Designing a minibinder against bacterial single-stranded DNA-binding protein

The target is bacterial single-stranded DNA-binding protein: MSVNKVILIGRLGADPEVRYTSDGTAVATFRIATTKKWSNQQGEKEEKTEWHRIVAWRRLGEICGEYLSKGKQVYIEGELQTRSWEDKEGNKRWATEVVASNMQMLGSPAGQDRPKKDFEGGPKQDASFDTEDDIPF

The starting minibinder is: HHHWTEEELEALEKRIFDAHFAEFDKVFQRLKREFEERSAAIIAKYGGPDNPMAKILLAELREEKRQQFYNAIFEMLDAFEEEYEAAKAQ

Folding the sequences together gives this model.
């Protein structure tokens, strides 16, 4: 019995890249930043930003591409995928990425810089989107 | 040192990404076919997908393909980033 689950709330660094396989499966990729802040022993504010590479498939991938953009705050659930390889110099390398299973938009819609907003812009922004399958085909 | 316009950077990125994604697509299609063929073989051997041994083997196959698929997409992203950064630095 084991659990592989990650939960992230962060902001996109750029618009998602969306492509389709030859059989029509959507693949969306993007990065989100999470920032930890604290005060050091001298009372000075410190912060650290971690970047997470996210992949979303099929309908979840299409939704991410349609609704997410640079700077948007997002909730992501997924699982960690760690892989290793040997580089050209023979050094072992490791990378950890996130395969998304759930996405929820947070905060203001992207591109809403107007000084005043109609009431119509409010409802259902926190809808959760789940993947339907563990593999993308 | 090149001074890339935004438009030039977008075109460079798209060209390199699309080439790497096309190679990934070939791997994707192979993994999909292997899953389909091996699933069918397991089902035929044990007389249906509900046989207890078939369920075990199908679950193992599904997990194997999940891992191979995830490895493939992330290897493609790494290959893209390596080539893109090298081309951009020229």
């Amino acid at each position: 019995m084991s659990v592989n689950k990650v939960i992230l709330i962060g902001r996109l660094g750029a618009d998602p890249e969306v492509r389709y396989t030859s059989d029509g499966t959507a693949v969306a990729t993007f990065r989100i930043a999470t920032t930890k802040k604290w005060s050091n022993q001298q009372g000075e504010k410190e912060e650290k930003t971690e970047w997470h590479r996210i992949v979303a498939w099929r309908r979840l991938g299409e939704i991410c591409g349609e609704y997410l953009s640079k700077g948007k705050q997002v909730y992501i659930e997924g699982e960690l995928q760690t892989r290793s390889w040997e580089d050209k110099e023979g050094n072992k390398r490791w990378a950890t990425e996130v395969v998304a299973s759930n996405m929820q938009m947070l905060g203001s819609p992207a591109g809403q810089d107007r000084p005043k907003k109609d009431f119509e812009g409010g409802p259902k922004q926190d809808a959760s989107f789940d993947t339907e399958d563990d593999i993308p085909f | 040192h090149h001074h890339w316009t935004e438009e030039e950077l977008e075109a460079l990125e798209k060209r390199i990404f699309d080439a790497h994604f096309a190679e990934f697509d070939k791997v994707f299609q192979r993994l999909k076919r292997e899953f389909e063929e091996r699933s069918a073989a397991i089902i035929a051997k044990y007389g249906g997908p509900d046989n207890p041994m078939a369920k075990i083997l199908l679950a193992e196959l599904r997990e194997e393909k999940r891992q191979q698929f995830y490895n493939a997409i992330f290897e493609m992203l790494d290959a893209f980033e390596e080539e893109y950064e090298a081309a951009k630095a020229q």

All structures and binding changes described here are predictions from a computational model, not experimental observations.

1. The Phe69Val mutant's affinity for the target is estimated to be higher than that of the starting design. On the binder's second helix, Phe69 rests against target Trp57 and Pro136. Valine keeps those partners and adds target Phe137, which suggests that a compact side chain lets the target's C-terminal tail settle closer. This mutant becomes the parent.

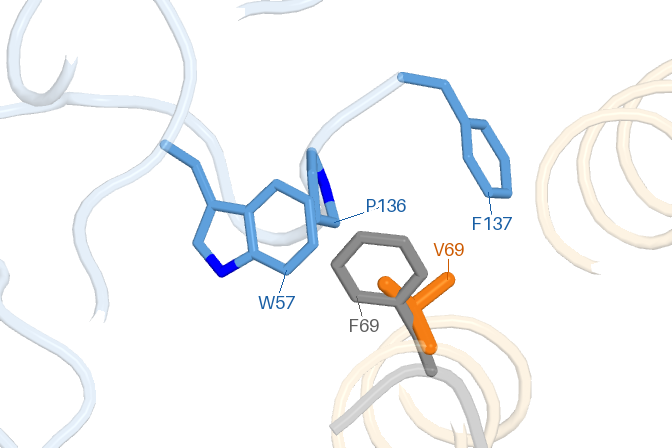
Phe69Val with target Trp57, Pro136 and Phe137, showing the old side chain in gray, the new one in orange and target residues in blue. In every panel, a dashed line is a polar contact in that particular model; the text follows the consensus of the predictions, so the two can differ.

2. For Phe24Leu, the model expects binding to fall below the parent's. Phe24, on the binder's first helix, touches target Trp57, while leucine finds no lasting partner. Nearby binder Phe28 also loses much of its packing, and gains elsewhere apparently do not compensate.

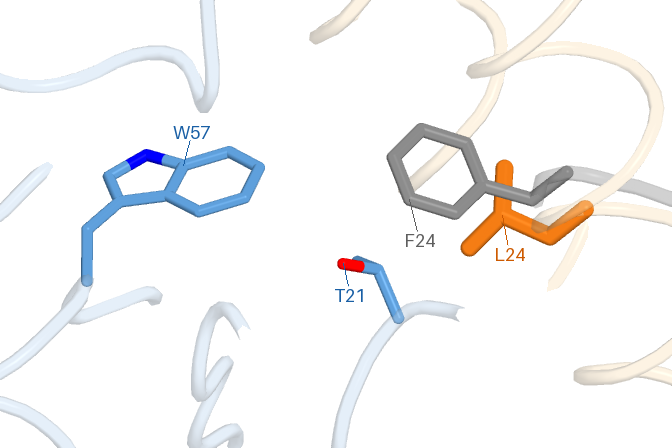
Phe24Leu with target Thr21 and Trp57.

3. Our model suggests that Glu13Pro hinders recognition of the target. The mutation removes a negative charge close to target Glu17, which might seem helpful. But proline makes no stable contact and lacks the backbone NH that a helix needs for hydrogen bonding, so it may distort the first helix.

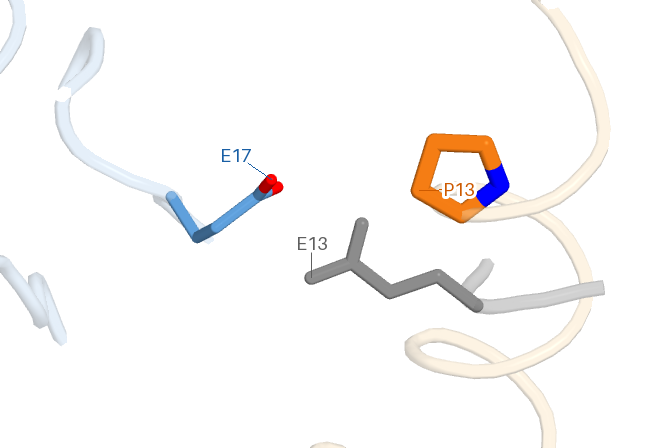
Glu13Pro with target Glu17.

4. With Asp18Tyr, the binder is predicted to hold the target less tightly. Asp18 on the first helix forms a salt bridge with target Arg19. Tyrosine lies against that arginine and hydrogen-bonds to it, but a neutral ring seems a poor substitute for an opposite charge.

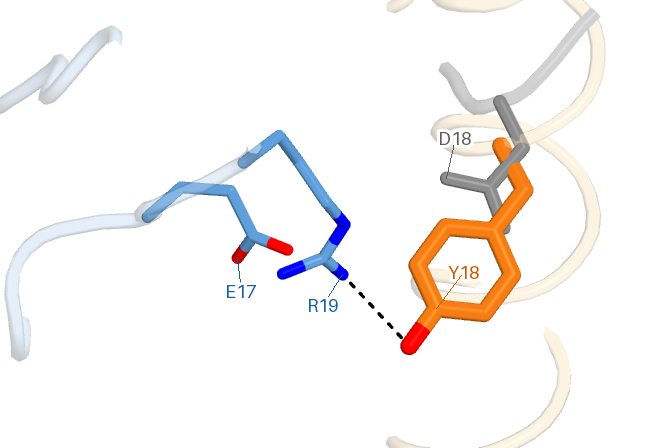
Asp18Tyr with target Glu17 and Arg19.

5. With Ile73Leu in place, computed binding stays about level. This second-helix position keeps its contact with target Val27 and trades target Trp57 for Val55. Hydrophobic gains and losses may roughly cancel, and the parent keeps isoleucine.

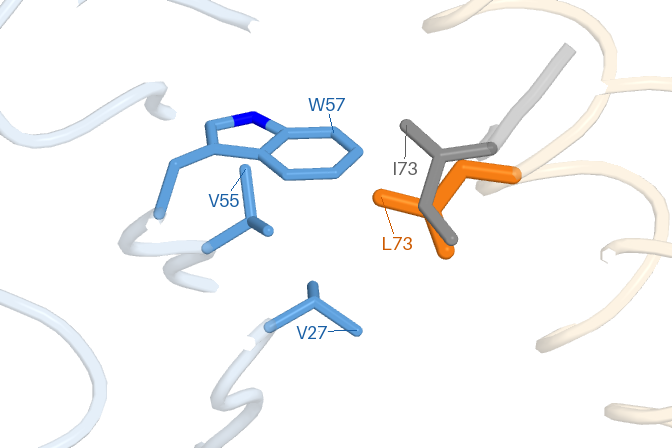
Ile73Leu with target Val27, Val55 and Trp57.

6. The predicted effect of Phe17Glu is unfavorable for binding. On the first helix, binder Phe17 lies against target Glu17 and Arg19. Glutamate gains a salt bridge to the arginine, but gives up the ring's packing and puts a like charge near the target's glutamate, probably a net cost.

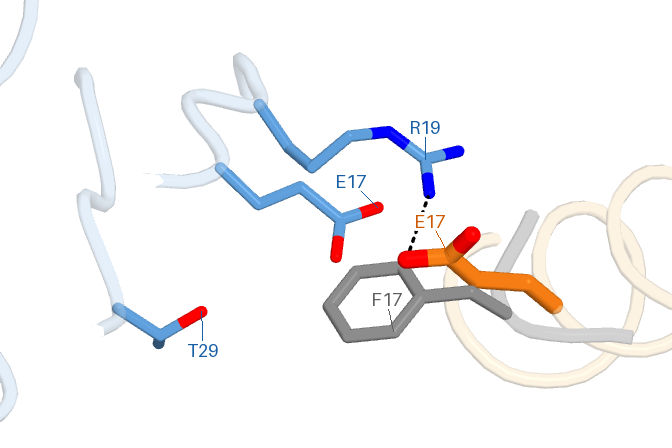
Phe17Glu with target Glu17, Arg19 and Thr29.

7. The Asp25Ser mutant's affinity is estimated to be far lower than the parent's. Asp25 on the first helix nestles against target Thr21 and Ser22, hydrogen-bonding to the latter's backbone and side chain. The shorter serine retains only the backbone bond, likely too little to anchor this target loop.

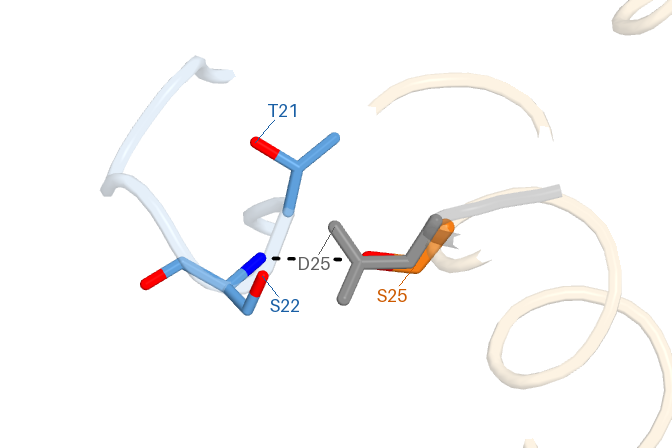
Asp25Ser with target Thr21 and Ser22.

8. For Phe28Thr, the model expects binding to fall sharply. From the first helix, Phe28 bridges target Thr21 and Thr25 on one side and the tail's Pro136 and Phe137 on the other. Threonine reaches only Pro136 and seems too small to span the gap.

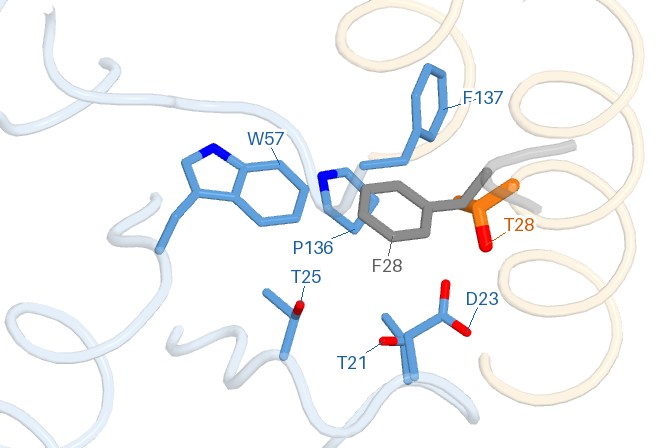
Phe28Thr with target Thr21, Thr25, Pro136, Phe137 and their neighbors.

9. Our model suggests that Phe28Leu weakens recognition of the target. Leucine preserves contact with target Thr21, Pro136 and Phe137 but misses Thr25, and binder Gln29 and Lys32 lose contacts with target Asp23. The penalty is milder than threonine's, consistent with a site that rewards hydrophobic bulk.

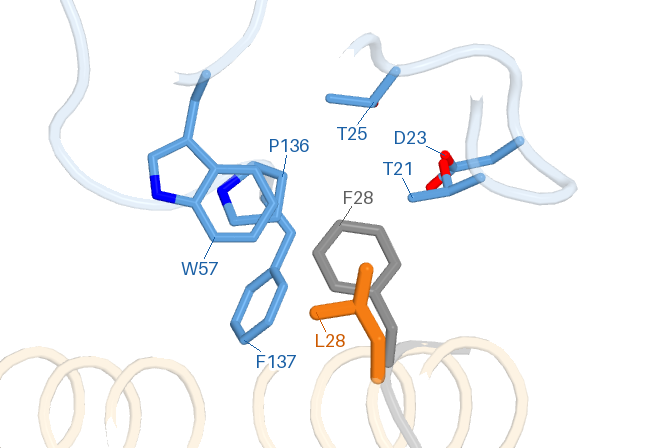
Phe28Leu with target Thr21, Asp23, Thr25, Trp57, Pro136 and Phe137.

10. With Phe74Leu, the binder is predicted to bind much less tightly. Phe74 on the second helix covers target Val55, Arg83, Glu97 and Val99. Leucine stays with Arg83 and Glu97 but leaves the valines for target Thr82, Ala95 and Thr96. Losing that hydrophobic patch on the strands is a plausible cause.

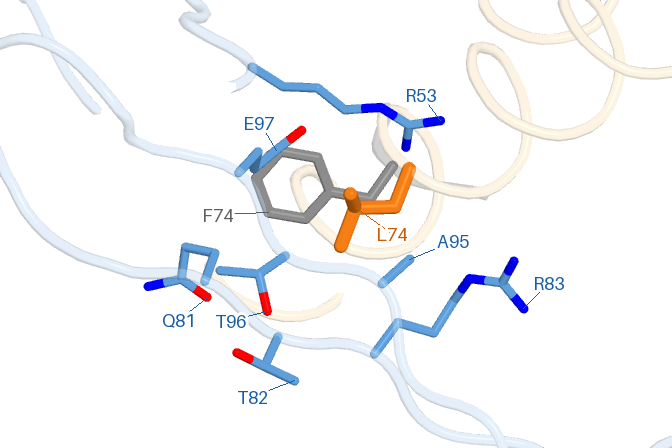
Phe74Leu with target Thr82, Arg83, Ala95, Thr96, Glu97 and their neighbors.

11. With Phe17Asp in place, modelled binding falls. Like glutamate at this position, aspartate forms a salt bridge with target Arg19 while sitting near the negative charge of target Glu17. Neither acid appears to make up for the lost aromatic packing.

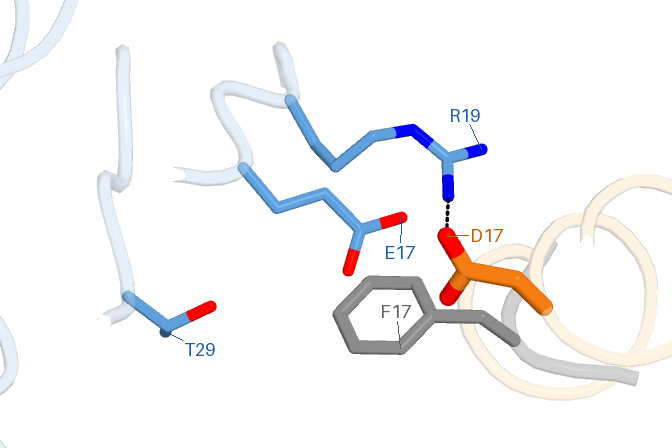
Phe17Asp with target Glu17, Arg19 and Thr29.

12. The computed effect of Phe21Tyr is strongly unfavorable for binding. Binder Phe21, on the first helix, fits against target Arg19, Tyr20, Thr21 and Val27. Tyrosine hydrogen-bonds to the backbone of target Tyr20 and Thr21 but loses packing against Thr21 and Val27. Accommodating the hydroxyl may pull the ring out of its seat.

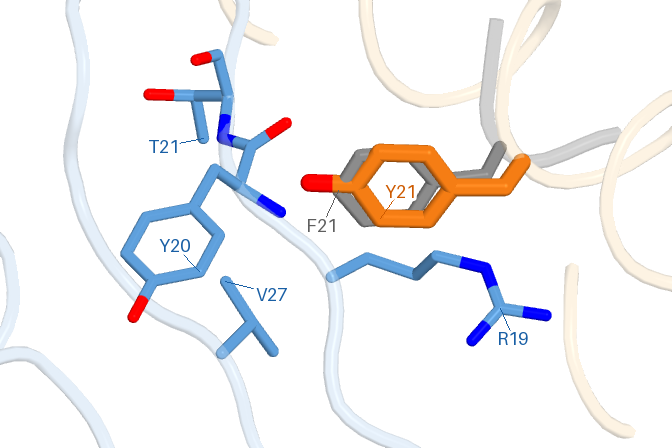
Phe21Tyr with target Arg19, Tyr20, Thr21 and Val27.

13. The Val69Tyr mutant's affinity is estimated to be far below the parent's. Tyrosine keeps valine's contacts with target Trp57, Pro136 and Phe137, adds Ile135 and hydrogen-bonds to the backbone of target Asp134. These contacts do not explain the drop, though valine's advantage over phenylalanine also hints that large rings fit poorly here.

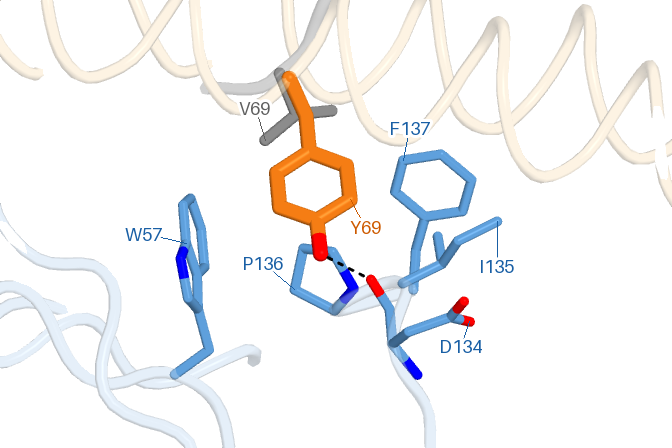
Val69Tyr with target Trp57, Asp134, Ile135, Pro136 and Phe137.

14. For Glu81Trp, the model expects binding to decline. Glu81, late in the second helix, forms salt bridges with target Arg31 and Arg53. Tryptophan merely leans on Arg31, suggesting that this basic patch is better served by charge than by bulk.

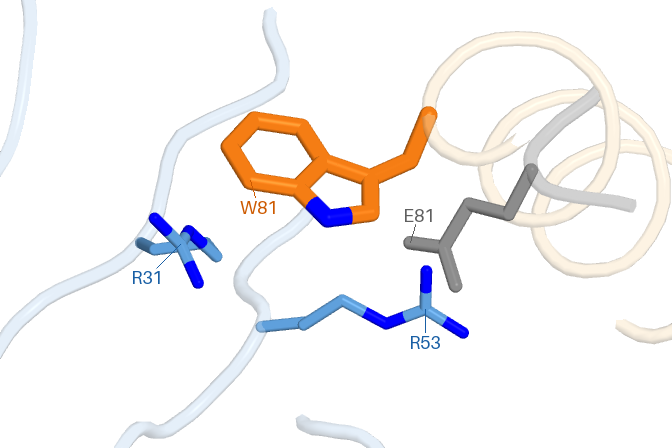
Glu81Trp with target Arg31 and Arg53.

15. Our model suggests that Gln29Met enhances recognition of the target. Gln29 on the first helix hydrogen-bonds to target Ser22 and Asp23 and touches the latter. Methionine gives up those bonds but packs against both residues, perhaps helped by being easier to remove from water. This mutant, which also carries Phe69Val, becomes the parent.

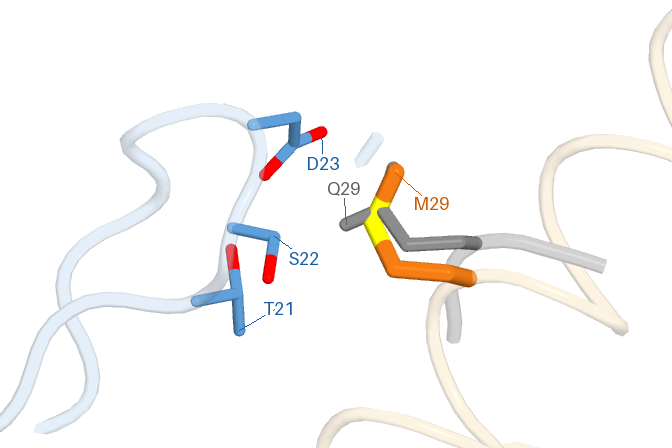
Gln29Met with target Thr21, Ser22 and Asp23.

16. With Asn71Pro, the binder is predicted to bind less tightly than the new parent. Asparagine and proline each only graze target Arg83, so direct contacts explain little. More likely, proline disturbs the second helix, which carries much of the interface.

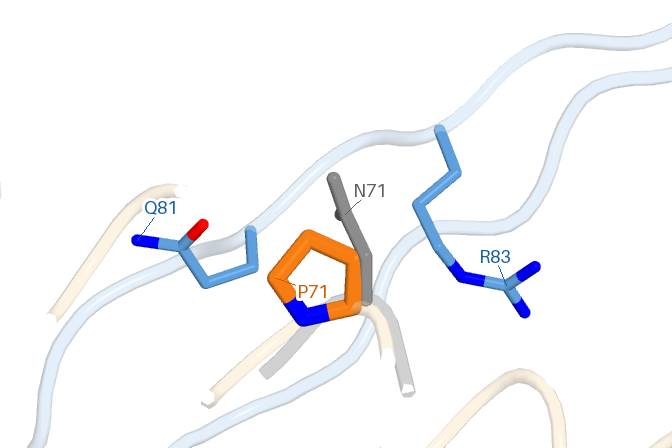
Asn71Pro with target Gln81 and Arg83.

17. With Phe24Val in place, predicted binding drops. Valine, like leucine, loses this position's contact with target Trp57, and binder Phe28 again slips off target Thr25. Hydrophobicity alone seems insufficient without the ring's reach.

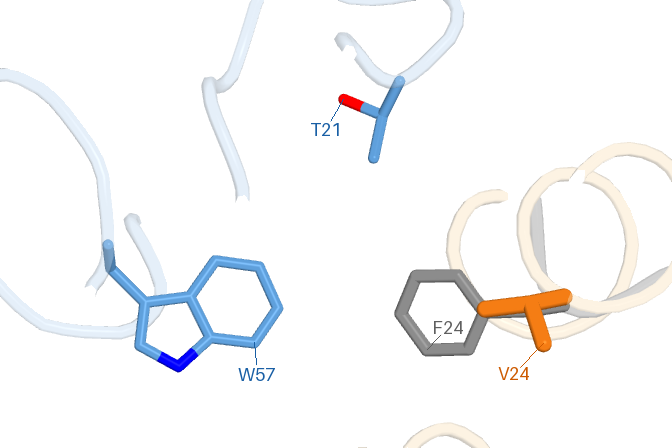
Phe24Val with target Thr21 and Trp57.

The best design combines Phe69Val and Gln29Met. Its interface is modelled with confidence, and it is predicted to bind far better than the starting design.

Its sequence is: HHHWTEEELEALEKRIFDAHFAEFDKVFMRLKREFEERSAAIIAKYGGPDNPMAKILLAELREEKRQQVYNAIFEMLDAFEEEYEAAKAQ

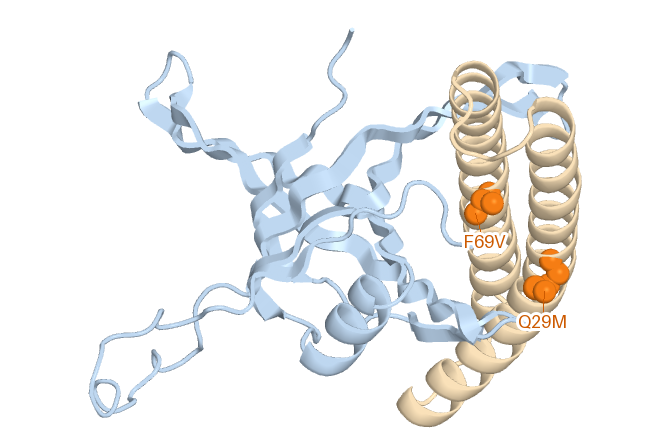
The final complex, with the target in pale blue, the binder in pale orange and the side chains from Gln29Met and Phe69Val as orange spheres.

So what does this target want from a binder? The predictions favor phenylalanine at binder positions 17, 21, 24, 28 and 74, covering the target's strands and reaching its tail. The largest penalties among these come from adding a hydroxyl at 21, or shrinking to threonine at 28 or leucine at 74. Binder position 69 instead prefers compact valine beside target Trp57, while 73 accepts isoleucine or leucine.

Around this core, the predictions favor well-placed acids: binder Asp18 facing target Arg19, binder Glu81 facing target Arg31 and Arg53, and especially binder Asp25 hydrogen-bonding to target Ser22. Beside that same target loop, methionine suits binder position 29 better than glutamine.

The predictions argue against proline within the helices, large rings at binder position 69, acids at binder position 17 and trading salt bridges for aromatic bulk. They also caution against gaining a hydrogen bond or salt bridge at the expense of a well-seated ring.